# Fitting a minibinder to an immunity protein, mutation by mutation

A histidine on a loop of the target meets four side chains from two helices of the starting binder. The target is an Immunity protein 45 domain-containing protein from Pseudomonadota, and the binder is a 91-residue minibinder.

Target sequence: MNWIALPLLADKQIFRGAVFRFSGKHPFEDVVDFMLIDEGDSDIGLKLICSTGYHAGQTELILPKESGYENGGLSLDWLLANWEKWVYPECSVNDVLVIDGYPSNF

Starting binder: MNIIEILKEVAEKYLRGEPEFIQTAFRAMAEFRAEAEELEEEGDEEGAELAYEEVDALHDLATSYRTGKVEADEAEDIVERLTERLRRASQ

Folding the sequences together gives this model.
């Protein structure tokens, strides 16, 4: 499993199951993961849930329509431009790590 | 900008439906967190807990907006509570 800095991600789209890891502050723990969820064919589209700590399982953000493509991919360019406005202002987007999913091997 | 002005900006932007209130709300959270840490250093644990409660309330407001989960009554109650705190602090 290779976490990489979000701005260095080569793909322009990020798909469901991807995890964004960043440094949190109260009420979050020191390490926070948000997981990208695709609600499928619903008008809701993409959302982020917390997958770490006390907030695990909570929906943190329903992403606006302009953030994604019809194929269910989240735009990297949108996310880089809007991380601090929409997702978590207390962590620079340059300090966010991403992986395309938690590893499935044991 | 002092904490009273930040909270007023949060309330105004929230009522206007401006997504930029999220950044202002997180600024307010940072100010209350700093207040809580200062009160802990002074040994005022009760005051620190109250300040952390404001951090939690601001986070709930921001999250409720971001998820579309906020009912109008709940959002208005939160904003009213923040506004009352501002009014009381300013005498």
């Amino acid at each position: 499993m290779n976490w990489i800095a979000l701005p260095l991600l080569a793909d322009k789209q990020i798909f469901r199951g991807a995890v964004f890891r960043f440094s949190g502050k109260h009420p979050f723990e020191d390490v926070v993961d948000f997981m990208l969820i695709d609600e499928g064919d619903s008008d809701i589209g993409l959302k982020l849930i917390c997958s770490t700590g006390y907030h695990a399982g909570q929906t943190e953000l329903i992403l606006p329509k302009e953030s994604g493509y019809e194929n269910g991919g989240l735009s990297l360019d949108w996310l880089l431009a809007n991380w601090e406005k929409w997702v978590y202002p207390e962590c620079s987007v340059n300090d966010v790590l991403v992986i395309d999913g938690y590893p499935s091997n044991f | 900008m002092n904490i009273i002005e930040i909270l007023k900006e949060v309330a105004e932007k929230y009522l206007r439906g401006e997504p930029e209130f999220i950044q202002t709300a997180f600024r307010a959270m940072a100010e209350f967190r700093a207040e809580a840490e200062e009160l802990e250093e002074e040994g005022d644990e009760e005051g620190a807990e109250l300040a952390y409660e404001e951090v939690d309330a601001l986070h709930d407001l921001a999250t409720s907006y971001r998820t579309g989960k906020v009912e109008a009554d709940e959002a208005e109650d939160i904003v009213e509570r923040l506004t009352e705190r501002l009014r009381r602090a300013s005498q």

That histidine is target H26. Binder helix 2 also covers target K85 to E90, while helix 3 reaches target T59 to I62. Every structure and binding outcome here is computed, with nothing measured. Each variant is built from and compared with the incumbent, the best design so far.

1. What does R33->H/T63->G/K69->S do? Result: the modelled interaction gets weaker, and the starting design stays. R33, on binder helix 2, originally forms a salt bridge with target E90 and a hydrogen bond to the backbone of target H26. Binder T63 and K69 only graze the target. The variant cannot be placed reliably, so its contacts are unknown and no single mutation can be blamed.

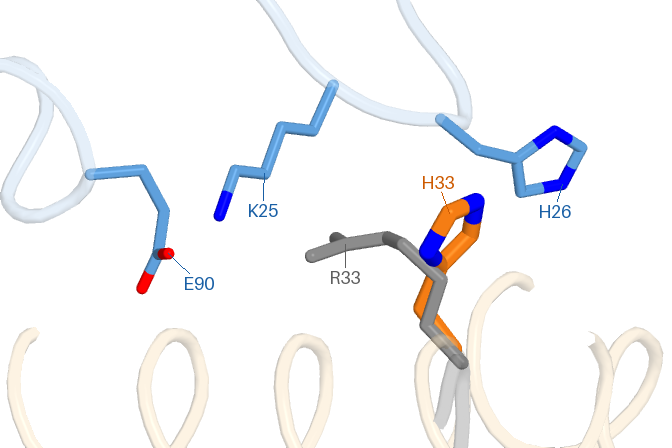
R33->H beside target K25, H26 and E90, with the old side chain gray, the new one orange and target residues blue. The close-ups each come from a single predicted structure, whose polar contacts are dashed; only those that persist from model to model count as bonds in the text.

2. What about an acid on helix 2, Q23->E? Result: the modelled interaction is about the same, so the mutation is dropped. Glutamine rests against target K85 and P89, whereas glutamate keeps only P89 and forms no salt bridge with the lysine.

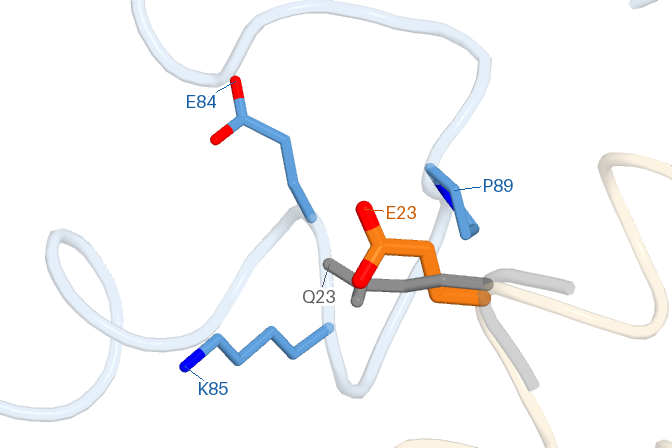
Q23->E with target E84, K85 and P89.

3. How does H59->I on helix 3 fare? Result: little changes in the modelled interaction, and the incumbent stays. Both side chains lie against target P27 and F28, suggesting that this spot needs packing more than histidine's polar ring.

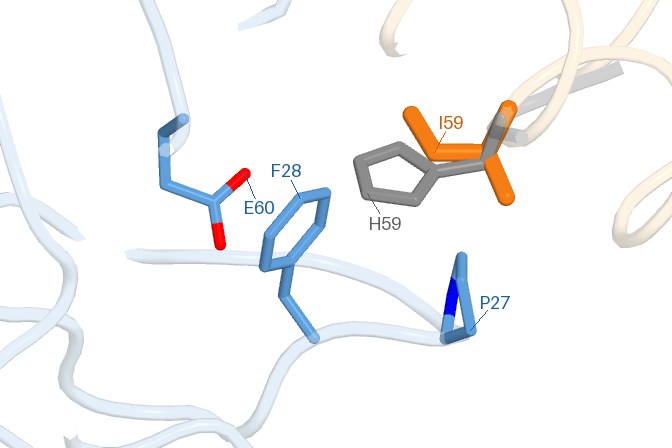
H59->I with target P27, F28 and E60.

4. What follows from T63->K on helix 3? Result: the modelled interaction gets stronger, making this the incumbent. Threonine only brushes target T59 and E60. The longer lysine hydrogen-bonds to target Q58, lies along E60 and forms a salt bridge with it. Reach and complementary charge probably both help.

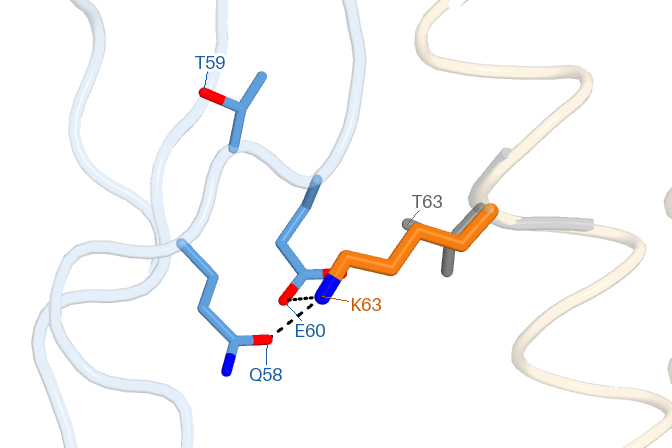
T63->K with target Q58, T59 and E60.

5. How does helix 2 take E20->S/Q23->R/F26->L? Result: the modelled interaction gets much weaker, and the variant is discarded. In the incumbent, binder E20 pairs with target K85, binder Q23 touches target E84, K85 and P89, and binder F26 covers target Y88, P89 and E90. Losing the aromatic ring or bringing arginine near a lysine could hurt, but the variant's placement is too uncertain to tell.

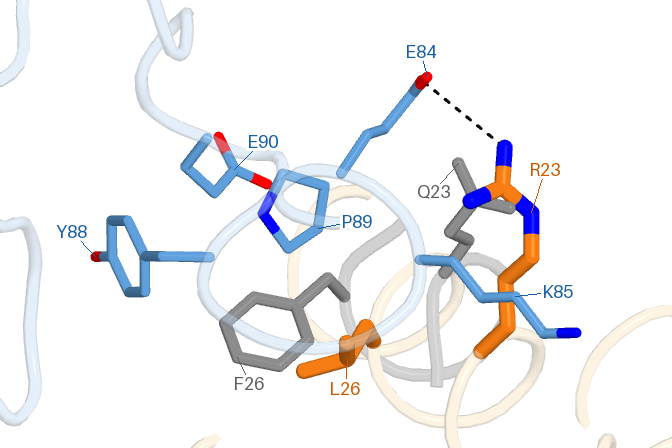
Q23->R/F26->L with target E84, K85, Y88, P89 and E90.

6. What happens with A62->V on helix 3? Result: a stronger modelled interaction, and a new incumbent. Neither residue makes a steady target contact, and binder K63 even loses its packing against target E60. The contacts do not explain this gain.

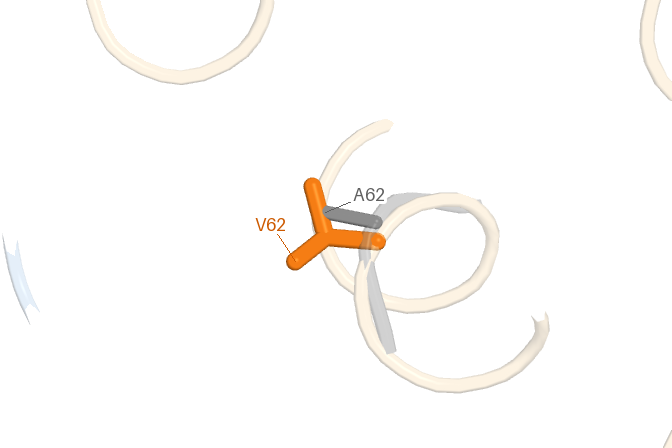
A62->V, with no target residue close enough to draw.

7. Where does P19->D/F32->Y/Y65->L lead? Result: the modelled interaction gets much stronger, and all three mutations carry forward. On helix 2, binder D19 keeps proline's contacts with target K85 and W86 and adds a salt bridge to K85, while binder E20 loses its own. Binder Y32 and L65 make no steady target contact. Elsewhere, binder K63 regains packing against target E60, and binder T67 reaches target L61. The new charge pair may contribute, but no variant isolates it.

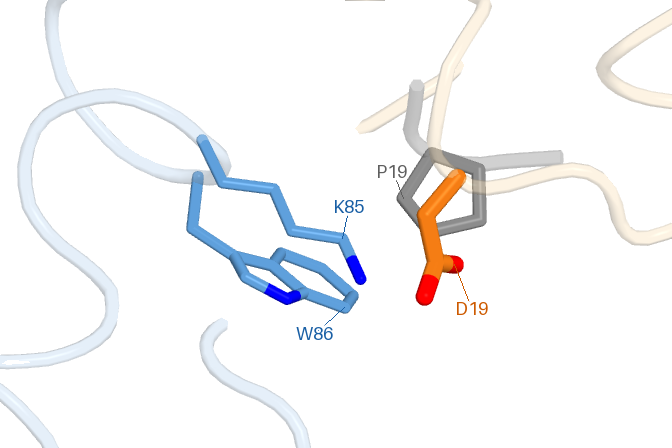
P19->D with target K85 and W86.

8. What comes of Q23->H/D56->L/R66->T? Result: a much weaker modelled interaction, so the incumbent stands. On helix 3, binder R66 hydrogen-bonds to the backbone of target E60, I62, W86 and V87; threonine retains only the packing against target L61. Binder L56 trades a hydrogen bond to target H26 for contact with P27, and binder H23 hardly reaches the target. The lost arginine network is a plausible cause, though the three effects cannot be separated.

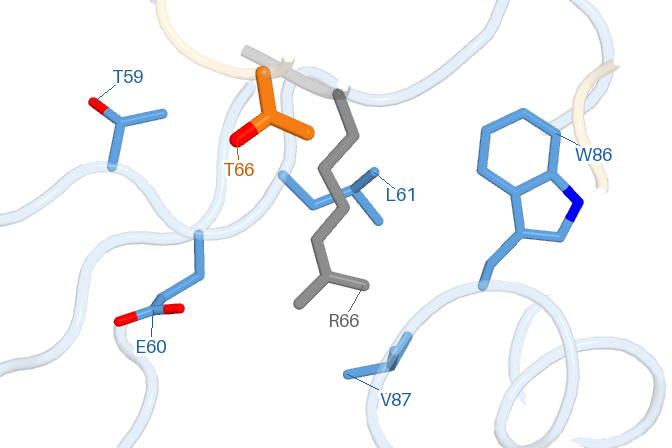
R66->T with target T59, E60, L61, W86 and V87.

9. And R33->N/D56->R/T67->N? Result: the modelled interaction holds roughly level, and none is kept. Binder N33 lacks arginine's salt bridge to target E90, but it and binder R56 both hydrogen-bond to target H26. Binder N67 adds bonds to the backbone of target T59 and L61. Target E60 switches its salt bridge from binder K63 to R66. Gains and losses may cancel.

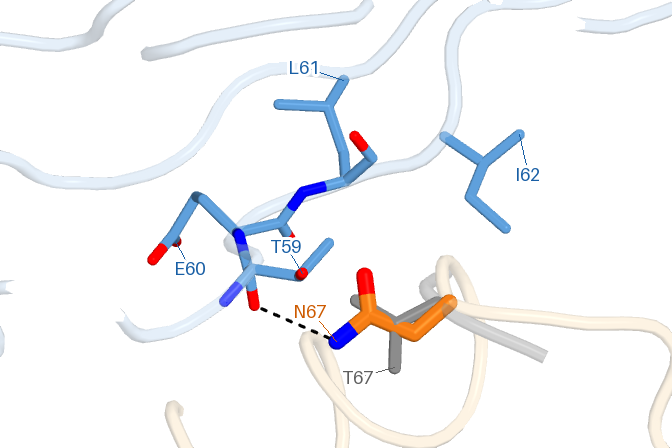
T67->N with target T59, E60, L61 and I62.

10. What does F26->K do on helix 2? Result: the modelled interaction weakens, and phenylalanine stays. Lysine gains a salt bridge to target E90 but loses target Y88. Binder D19 and I22 also lose contact with target W86, and I22 with target P89. The charge pair apparently cannot replace the ring's broad packing surface.

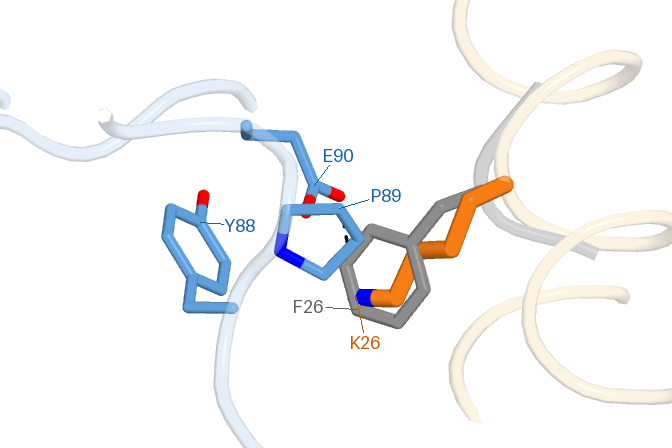
F26->K with target Y88, P89 and E90.

11. How does F26->N compare with the incumbent? Result: the modelled interaction gets weaker, so the mutation is set aside. Asparagine touches target P89 and E90 but misses Y88, while binder D19 and Q23 lose packing against target W86 and K85, respectively. Both polar replacements give up Y88, which suggests that this aromatic contact matters.

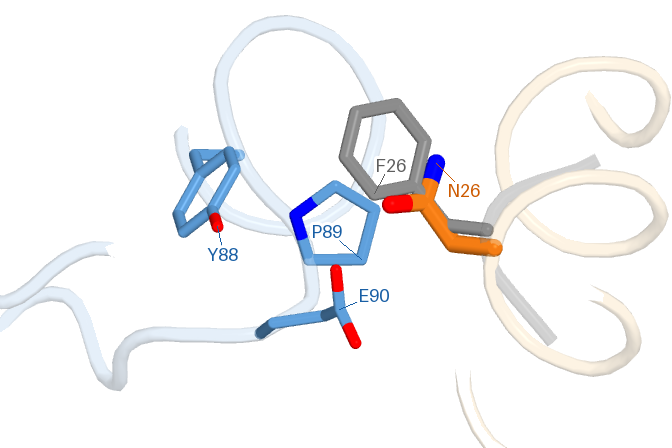
F26->N with target Y88, P89 and E90.

12. What about Q23->I on helix 2? Result: no real shift in the modelled interaction, and no change of incumbent. Isoleucine leans on target K85 just as glutamine does, so the amide seems dispensable.

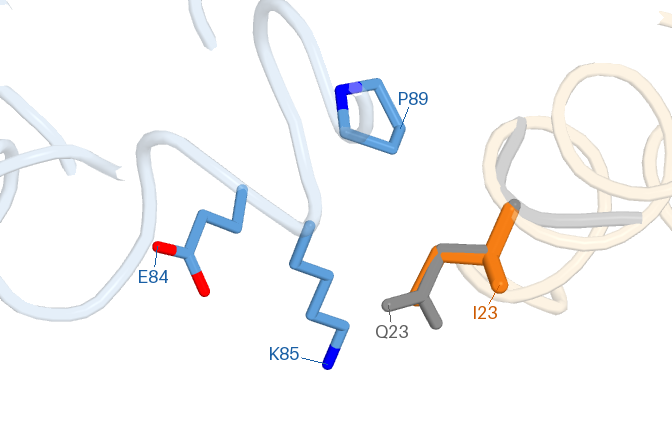
Q23->I with target E84, K85 and P89.

13. What is the effect of D19->K/K63->Q/T67->K? Result: the modelled interaction becomes far weaker, and the variant is dropped. Binder K19 keeps target W86 but loses the salt bridge to target K85, whose charge it now shares. Binder Q63 hydrogen-bonds to target E60 but loses that salt bridge and the bond to target Q58. Binder K67 touches only target T59, giving up E60 and L61. Breaking two charge pairs together probably contributes.

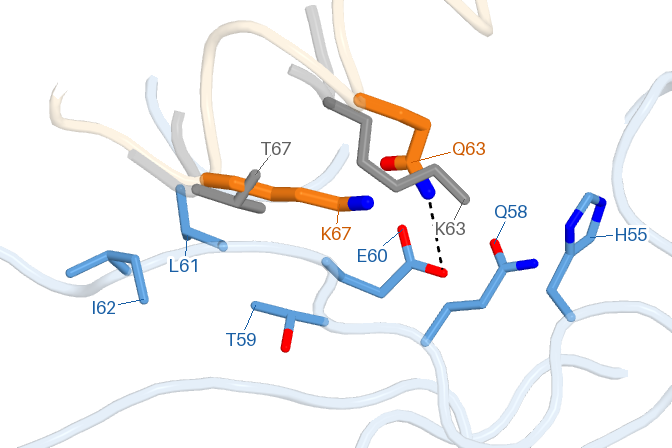
K63->Q/T67->K with target H55, Q58, T59, E60, L61 and I62.

14. How does A30->S on helix 2 fare? Result: the modelled interaction is essentially unchanged, and alanine remains. Either side chain only skims target E90, and the added hydroxyl finds no steady partner on the target.

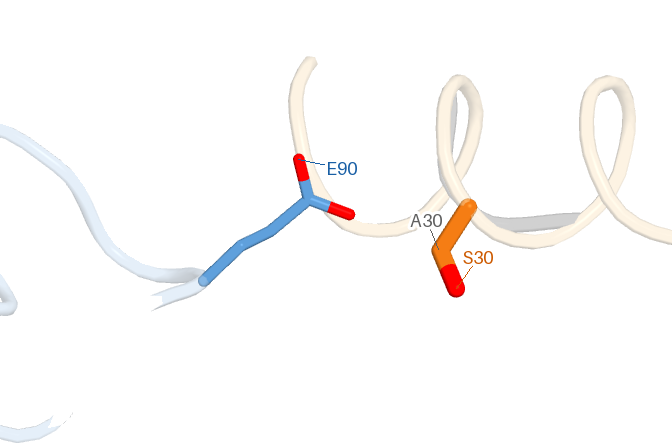
A30->S with target E90.

15. What happens with V55->H on helix 3? Result: a far weaker modelled interaction, so valine stays. Like valine, the new histidine sits against target H26, and it adds a hydrogen bond to that residue's backbone. However, binder R33 loses its bond to the same backbone, binder H59 loses target F28, and binder T67 loses target L61. The larger ring may be unsettling the wider fit.

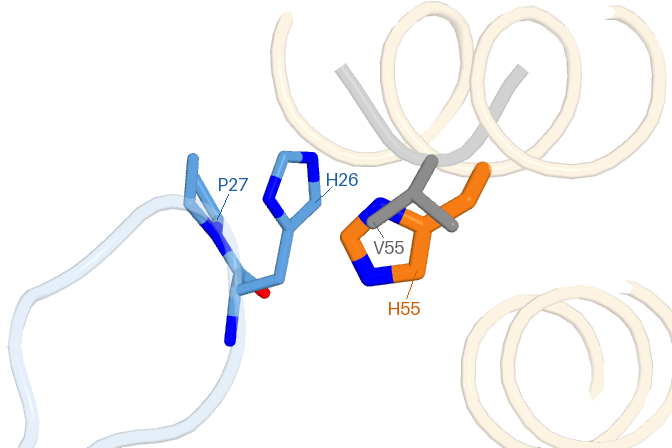
V55->H with target H26 and P27.

16. What does D56->E on helix 3 change? Result: the modelled interaction stays about level, and aspartate is retained. Glutamate preserves the hydrogen bond to target H26 and adds packing against it, with no evident benefit from the extra length.

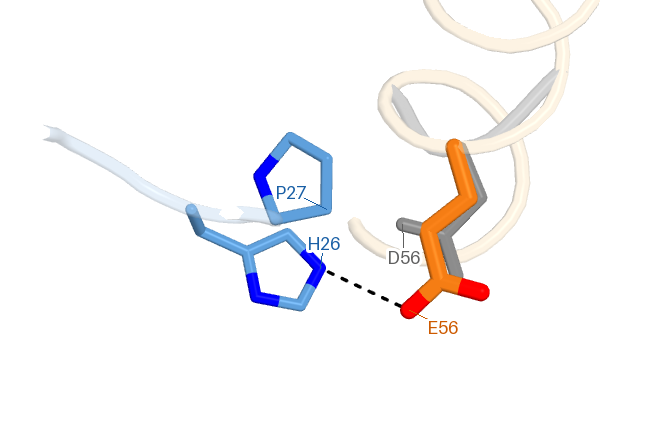
D56->E with target H26 and P27.

The best design is variant 7, carrying P19->D/F32->Y/A62->V/T63->K/Y65->L. Its modelled interaction is much stronger than the starting binder's, and its interface is predicted with confidence.

Final binder: MNIIEILKEVAEKYLRGEDEFIQTAFRAMAEYRAEAEELEEEGDEEGAELAYEEVDALHDLVKSLRTGKVEADEAEDIVERLTERLRRASQ

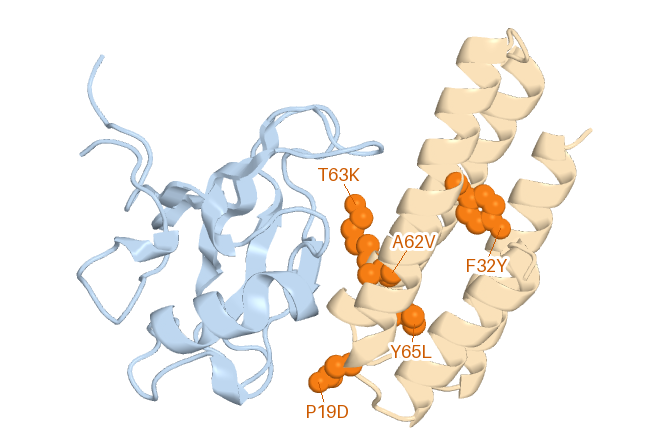
The final complex, with the target pale blue, the binder pale orange and side chains that differ from the start as orange spheres.

What does this target want? The predictions favor complementary charges at two places: lysine at binder position 63 for target E60 and Q58 and, on evidence from combined mutations only, aspartate at 19 for target K85. They favor phenylalanine at binder 26 against target Y88 and P89, and probably arginine at 66 to bond with the target backbone. Around target H26, they favor compact valine at binder 55 and hydrogen-bonding side chains at 33 and 56. Valine at binder 62 helps without steady target contact, while 23, 30 and 59 tolerate the single mutations tried.

The changes to avoid, by these predictions, are lysine or asparagine at binder 26, histidine at 55, and removing the charge pairs at 19 and 63 together. A new salt bridge or hydrogen bond appears to be a poor trade when it costs the surrounding packing.